# A helical minibinder against a Spiroplasmavirus-related protein

A surface of loops and strands poses a mixed chemical problem: a binder has to cover nonpolar side chains while replacing the water it strips from nearby polar groups. Here that surface belongs to a Spiroplasmavirus-related protein from Spiroplasma, and the binder is an 82-residue helical minibinder.

Target sequence: MYNNNKPQHRFNKKNEQFINDEKFLLASKQPQLKTVTSKDGQIRDLCEFWVLHNGEEVQCVVWNDLAQKLNAEFNLESFTAITITYKKNFNDFTGKTRYSVRDFAFTN

Starting binder: SKERIERRIAIAEEKMEFAHKQQVEPLIFIESKEKQVEAGEDVERLKALIEKALERAEKYRARYVKAYNKAKELEAELAALQ

Predicted complex (target, then binder):
Amino acid sequence: MYNNNKPQHRFNKKNEQFINDEKFLLASKQPQLKTVTSKDGQIRDLCEFWVLHNGEEVQCVVWNDLAQKLNAEFNLESFTAITITYKKNFNDFTGKTRYSVRDFAFTN
Amino acid sequence: SKERIERRIAIAEEKMEFAHKQQVEPLIFIESKEKQVEAGEDVERLKALIEKALERAEKYRARYVKAYNKAKELEAELAALQ
Repeated sequence: MYNNNKPQHRFNKKNEQFINDEKFLLASKQPQLKTVTSKDGQIRDLCEFWVLHNGEEVQCVVWNDLAQKLNAEFNLESFTAITITYKKNFNDFTGKTRYSVRDFAFTN
Repeated sequence: SKERIERRIAIAEEKMEFAHKQQVEPLIFIESKEKQVEAGEDVERLKALIEKALERAEKYRARYVKAYNKAKELEAELAALQ
């Protein structure tokens, strides 16, 4: 019992930040696949897409191989919703929150 | 001809954006009213309002899809010219 009852504060920051498998209605807005260069010079793919959450359109971002997959699979004729595993990222310069998505599945 | 097709694509994209914006308002309304239903407030009236808002959101989604399909048709025509 004692070993299995470790305090919930276990330096596993990723588990504390991610929200698993939450379903959102897709905003009827086409995704945007982009290539960006980070500050250290790395070139990365990203894809932006939008969901409806609490009365707002929220921008979601997927990276690299997931960016290509999302852009290829996005189809409003086939899907009305998406289930995502994500964390919330607040941008101090824009004052906006966007969702960093590490897994997704299109649905209805 | 190329420029004419491109202008028609832009018009279809404007129709997509309008339909997109129009469906958001009913969905926001639904989210708000569902919270009131969960609180036990005026359940039967709120469910009827939610149903009407769903019908409106479905109509605008259908309009969005129609405009999107038109844009894709025009993109194929443009590719055939090039």

All structures and binding effects here are computed predictions, and experiments might disagree with them. Each design is made from, and compared with, the best one so far, called the baseline.

## Helix 1 and the target's strands

The first design carries V24L, and the predicted outcome is a large gain of affinity. Val24, on binder helix 1, only grazes target Glu57, whereas leucine packs against it, probably thanks to its longer reach. Binder Gln23 also gains a hydrogen bond to the backbone of target Ser28. This becomes the baseline.

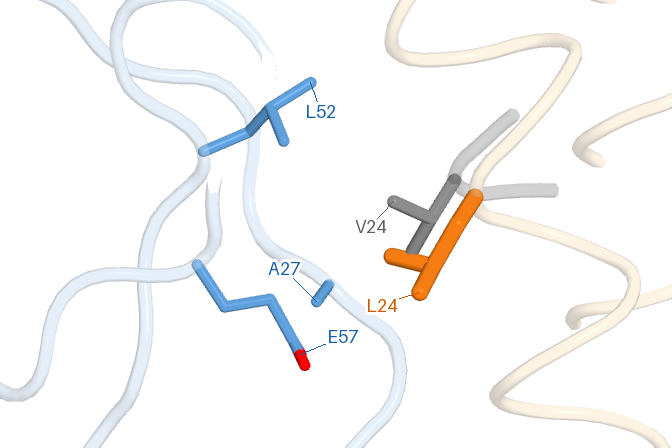
V24L beside target Ala27, Leu52 and Glu57, with the old side chain gray, the new one orange and target residues blue. The close-ups each come from a single predicted structure, whose polar contacts are dashed; a bond that most other predictions lack is treated as absent in the text.

## The helices and the target's loops

Evaluating E25K+L54Q+R61K+R63E suggests better binding, and all four mutations are carried forward. Only position 61, on helix 2, is in steady contact. Arginine packs against target Leu76; lysine keeps that packing and adds hydrogen bonds to the backbone of target Leu76 and Phe79. An ammonium group suits exposed loop carbonyls, but the gain cannot be assigned to any one mutation.

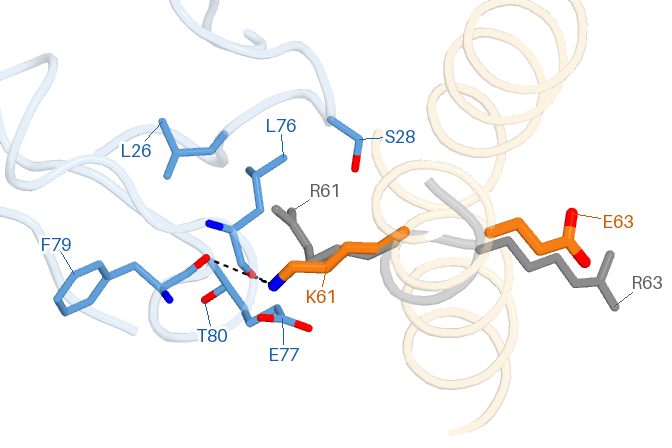
R61K and R63E, with target Leu76, Glu77 and Phe79.

Modelled next is L27Q+E31K+E58A+Y64L, which appears to impair binding severely. In the baseline, binder Glu31 lies against target Leu52, His53 and Asn54 and hydrogen-bonds to the backbone of Asn54 and Gly55. Binder Tyr64 nestles among target Ser28, Lys29, Gln30 and Leu76, bonding to the Gln30 backbone. Lysine cannot accept hydrogen bonds as glutamate does, and leucine has no hydroxyl. The variant has no reliable docked arrangement, so these explanations are inferences from the old contacts.

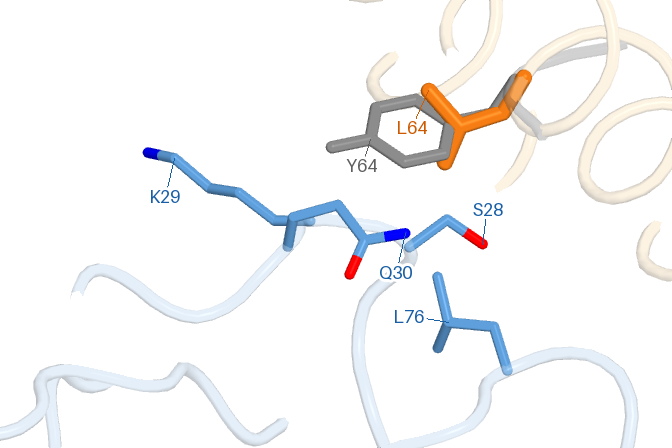
Y64L overlaid on the baseline pose, among target Ser28, Lys29, Gln30 and Leu76.

With I30A+E31N+E58V, much of the predicted affinity is lost, and no convincing complex forms. Alanine would shrink binder Ile30's contact with target Leu25, while the shorter, neutral asparagine may miss the backbone that binder Glu31 reaches. Binder Glu58 merely brushes target Thr80.

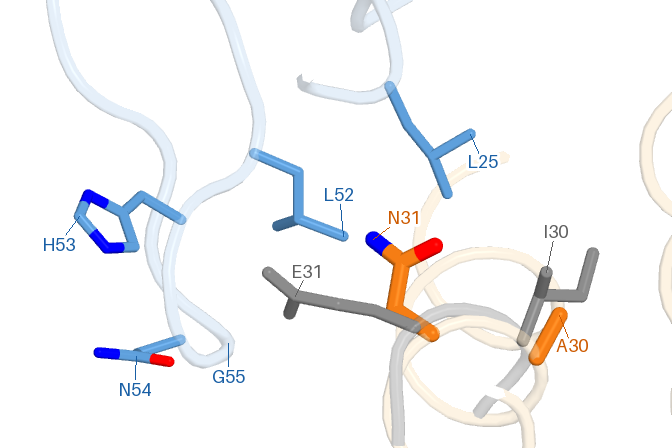
E31N and I30A on the baseline pose, with target Leu25 and Leu52 through Gly55.

The Q23T+K35L+Y64S+Y68L design is predicted to fall far below the baseline, and its placement is uncertain. It disturbs several loop contacts together: binder Gln23 bonds to target Ser28, binder Lys35 bonds to target Asn54, and binder Tyr64 and Tyr68 lie against target Gln30. Smaller or nonpolar replacements plausibly give up much of this.

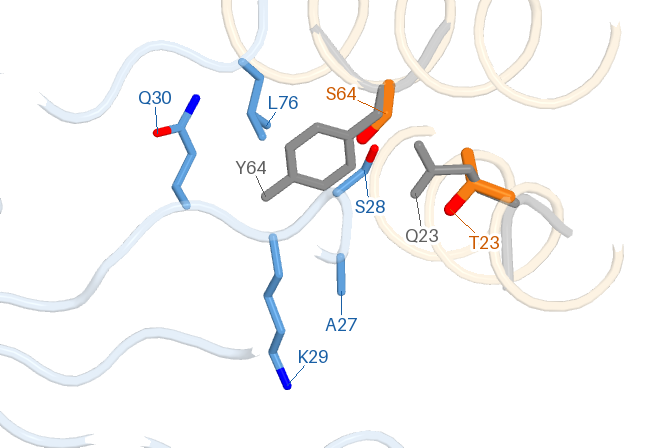
Y64S and Q23T on the baseline pose, near target Ser28, Lys29, Gln30 and Leu76.

Bearing Q23M+L27F+Y64W+Y68F, the binder is expected to bind far less strongly, with no dependable fit. Positions 64 and 68 stay aromatic, so rings there are not enough in this combination. Methionine forfeits the amide that bonds to target Ser28, and tryptophan may be the wrong shape to bond to the target's Gln30 backbone.

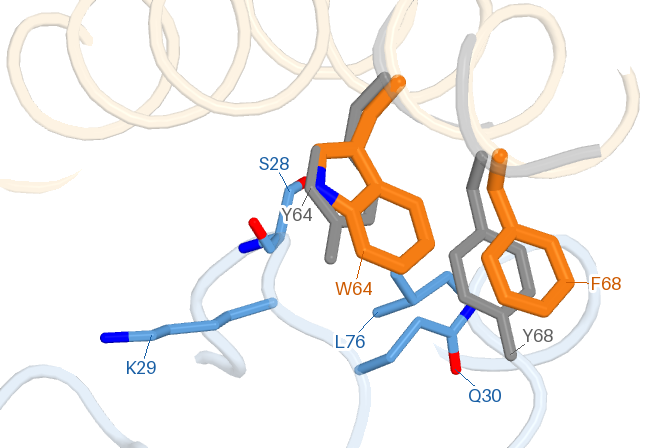
Y64W and Y68F on the baseline pose, with target Ser28, Lys29, Gln30 and Leu76.

## Around the target's Asn54 turn

For Q23A+I28V+E31Y, the prediction is a large loss of affinity, leaving the binder's position unresolved. Binder Ile28 rests on target Leu52 and Gly55, by the turn that binder Glu31 holds. Trimming the first and swapping the second's carboxylate for a bulky ring could loosen this patch, while alanine cannot hydrogen-bond to target Ser28 through its side chain.

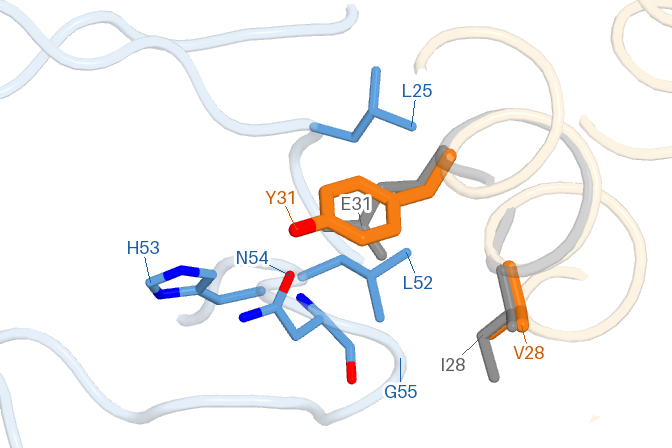
E31Y and I28V on the baseline pose, against target Leu52 through Gly55.

Modelling K35Y alone suggests much poorer binding, with no trustworthy docking. Here the cause is isolated to one position. Binder Lys35 donates a hydrogen bond to target Asn54 from a long, flexible chain; a rigid ring may lose that bond, crowd the turn, or both.

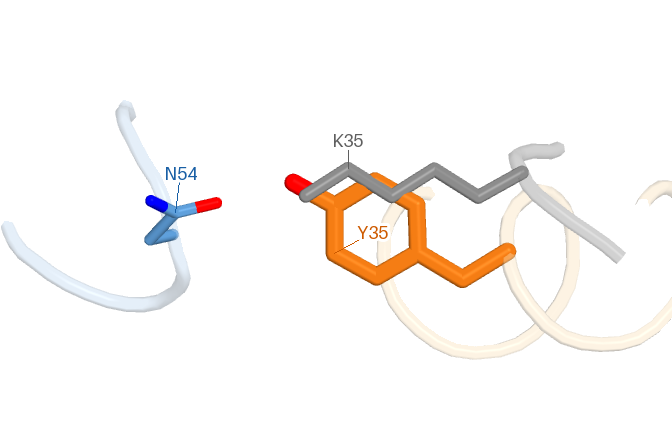
K35Y on the baseline pose, beside target Asn54.

Next comes I28Y+E31D+Y64G, which appears in the model to weaken binding greatly and leaves the complex ill defined. Aspartate keeps binder Glu31's charge but may fall short of the target backbone, and tyrosine could crowd target Leu52 and Gly55. Glycine removes all of binder Tyr64's side-chain contacts and tends to destabilize helices.

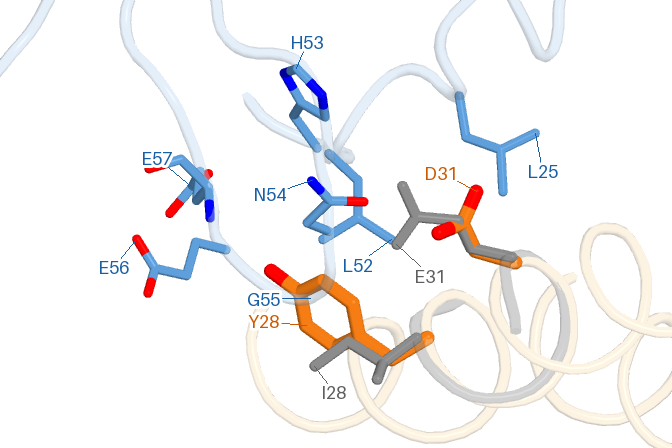
E31D and I28Y on the baseline pose, with target Leu25 and Leu52 through Glu57.

## The target's Ser28 and Leu76 loops

As a result of F29I+V65A+A71L, computed affinity drops sharply and no clear binding mode remains. Of these binder residues, only Val65 steadily touches the target, at Glu77. Alanine may leave a gap there, though that contact alone hardly explains so large an effect.

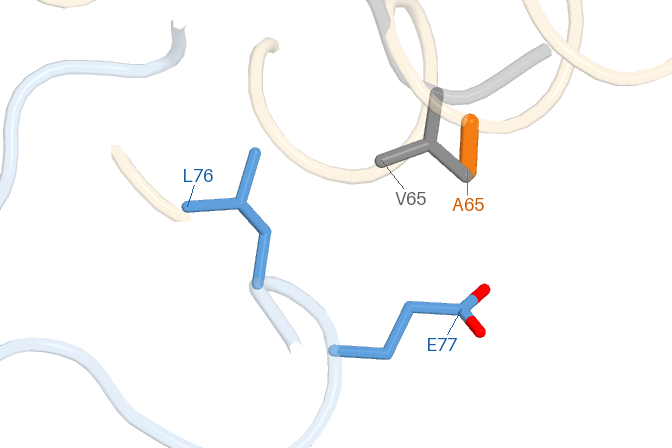
V65A on the baseline pose, facing target Leu76 and Glu77.

The F18Y+Q23D+A67H design is predicted to outperform the baseline, and replaces it. Binder Asp23 still packs against and hydrogen-bonds to target Ser28, though glutamine's backbone bond is gone, and binder Val65 now also meets target Leu76. A carboxylate is a good partner for a serine hydroxyl. Still, the contacts do not settle the cause, and binder positions 18 and 67 could contribute without steadily touching the target.

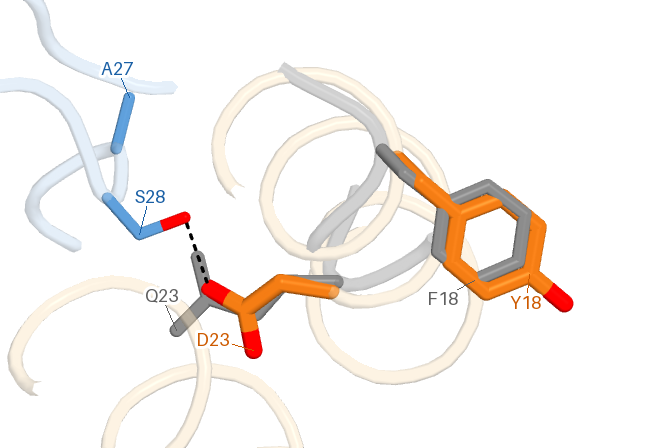
Q23D and F18Y, with target Ala27 and Ser28.

Carrying E31S+K35I+Y64S, the binder is expected to hold the target far more weakly, and cannot be placed with confidence. Serine is probably too short to replace binder Glu31 at the turn or binder Tyr64 between the loops, and isoleucine offers target Asn54 no side-chain donor.

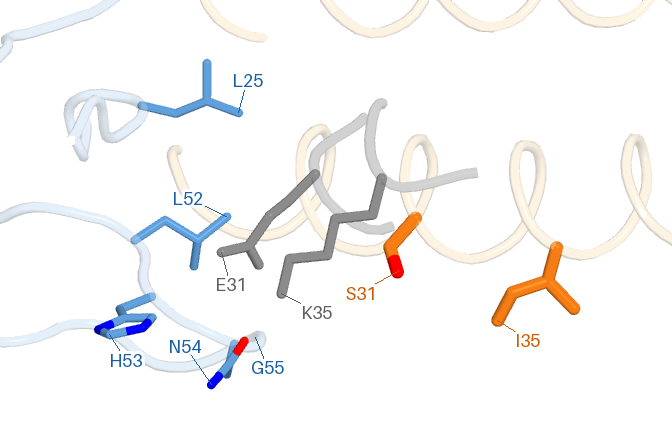
E31S and K35I on the baseline pose, around target His53, Asn54 and Gly55.

For D23H+I30F+Y64E, the predicted outcome is a steep loss of affinity, without a settled complex. Larger rings may fit poorly where binder Asp23 meets target Ser28 and binder Ile30 meets target Leu25. Glutamate would also put a charge beside target Leu76 in place of an aromatic face.

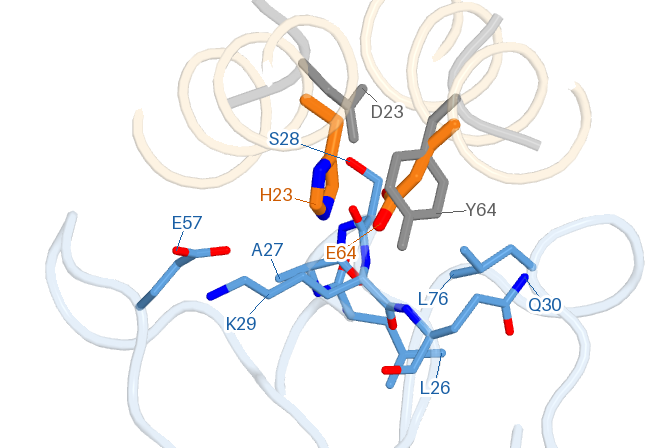
Y64E and D23H on the baseline pose, near target Ser28, Lys29, Gln30 and Leu76.

Evaluating R8K+A53G+K61R+A71L suggests essentially unchanged binding, so the baseline stays. Only position 61 makes steady contact. Arginine keeps the packing against target Leu76 but trades lysine's bond to that backbone for bonds to target Ser28 and the backbone of Leu26 and Phe79. Either cation seems to serve, which cautions against crediting the earlier gain to R61K. A71L is tolerated here, making it a less likely cause of the earlier loss.

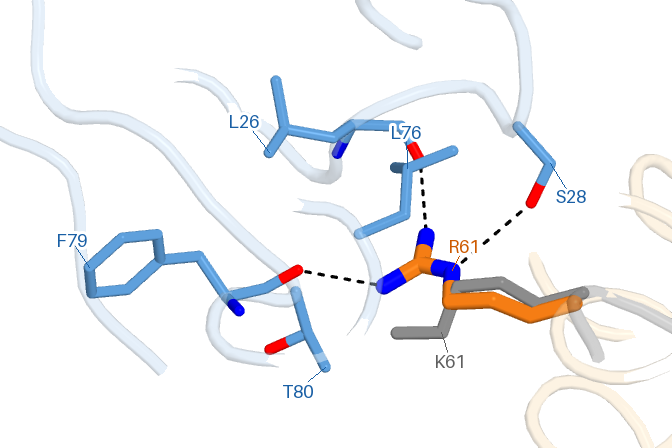
K61R among target Leu26, Ser28, Leu76 and Phe79.

## The target's Lys29 and Gln30 and the nearby strands

When D23N+L27M+E31D+Y64L is modelled, it appears to impair binding badly, and the docking becomes unreliable. The helix 1 mutations look conservative, yet they remove the charge facing target Ser28 and shorten the reach toward target Asn54. Binder Leu27 makes only glancing contacts, and losing the Tyr64 ring could dominate.

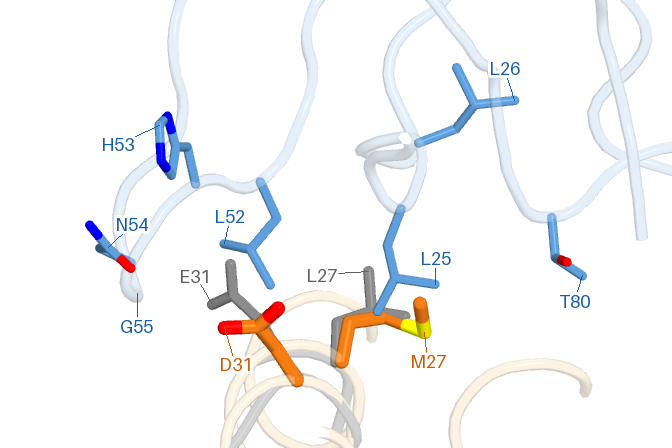
E31D and L27M on the baseline pose, with target Leu25, Leu26 and Leu52 through Gly55.

With L24A+I28V+Y64R, predicted affinity falls a long way and no credible arrangement emerges. The smaller helix 1 residues would pull back from target Glu57, Leu52 and Gly55, consistent with leucine beating valine at binder position 24. Arginine may also be repelled by target Lys29.

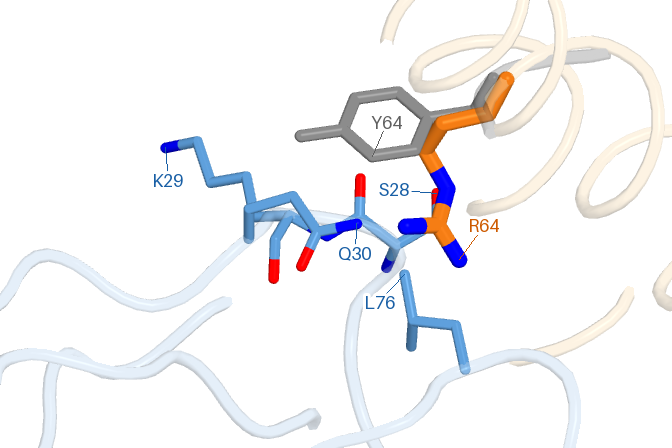
Y64R on the baseline pose, beside target Ser28, Lys29, Gln30 and Leu76.

With Y64L alone, the binder is predicted to underperform the baseline by a wide margin, again without a defined fit. Hydrophobicity is evidently insufficient: leucine lacks both the broad ring that lies among the target's loops and a hydroxyl for its Gln30 backbone. This mutation could by itself account for the losses in the earlier designs containing it.

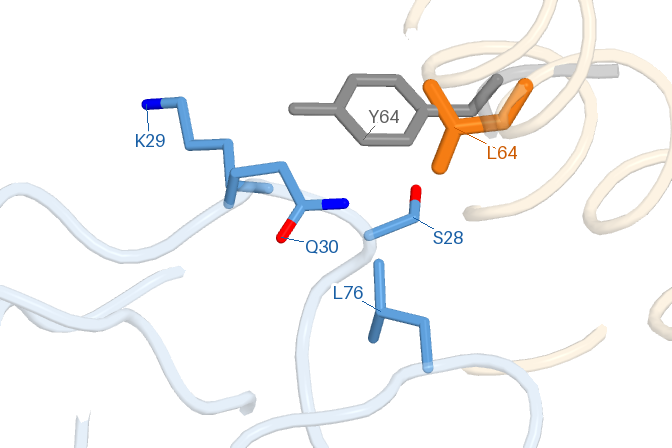
Y64L on the baseline pose, surrounded by target Ser28, Lys29, Gln30 and Leu76.

Bearing H20K+D23I+H67A+Y68K, the binder is expected to bind much less strongly, and its orientation is uncertain. Binder His20 packs against target Lys29 and Glu57 and bonds to the latter, while binder Tyr68 covers target Gln30. The new lysines may bring unwelcome charge near target Lys29, and isoleucine cannot keep the hydrogen bond to target Ser28.

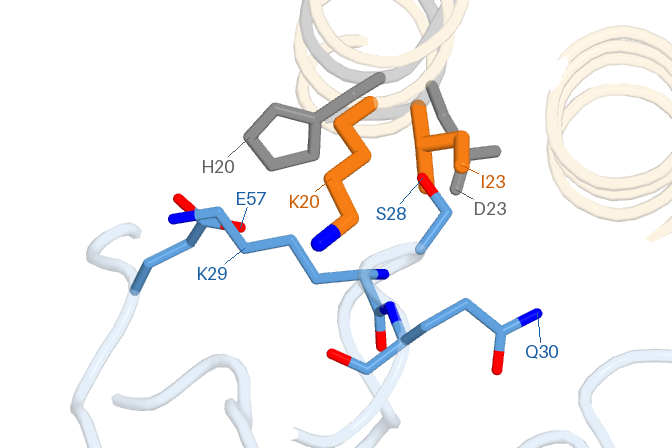
H20K and D23I on the baseline pose, with target Ser28, Lys29, Gln30 and Glu57.

## The whole interface

The best design combines V24L, E25K+L54Q+R61K+R63E and F18Y+Q23D+A67H. Its interface is modelled with confidence, and it is predicted to bind far better than the start.

Final binder: SKERIERRIAIAEEKMEYAHKQDLKPLIFIESKEKQVEAGEDVERLKALIEKAQERAEKYKAEYVKHYNKAKELEAELAALQ

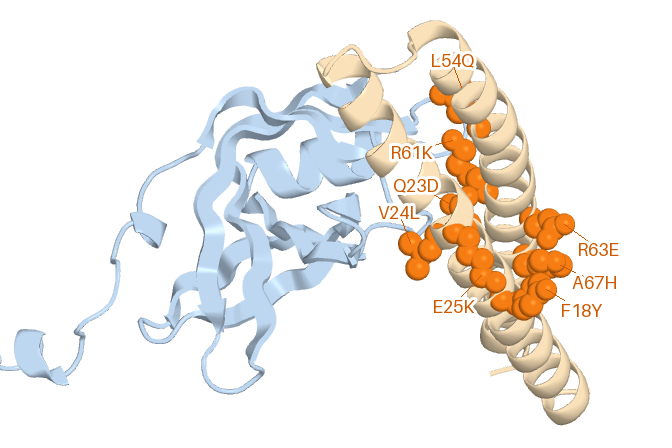
The final complex, with the target pale blue, the binder pale orange and side chains that differ from the start as orange spheres.

The predictions favor a binder that combines fitted packing with hydrogen bonds to the target's loops. Single mutations give the clearest support to three binder residues: Leu24, long enough to pack against target Glu57; Lys35, a flexible donor to target Asn54; and Tyr64, whose ring and hydroxyl suit the space between target Gln30 and Leu76.

More tentatively, combined mutations favor keeping binder Glu31 for the backbone of target Asn54 and Gly55, aspartate or glutamine at binder position 23 for target Ser28, and lysine or arginine at binder position 61 for target Leu76. The binder's His20, Ile28, Ile30, Val65 and Tyr68 supply the surrounding packing. The predictions argue against shrinking these packing residues, replacing hydrogen-bonding groups with nonpolar ones, and introducing bulky rings at the target's Asn54 turn.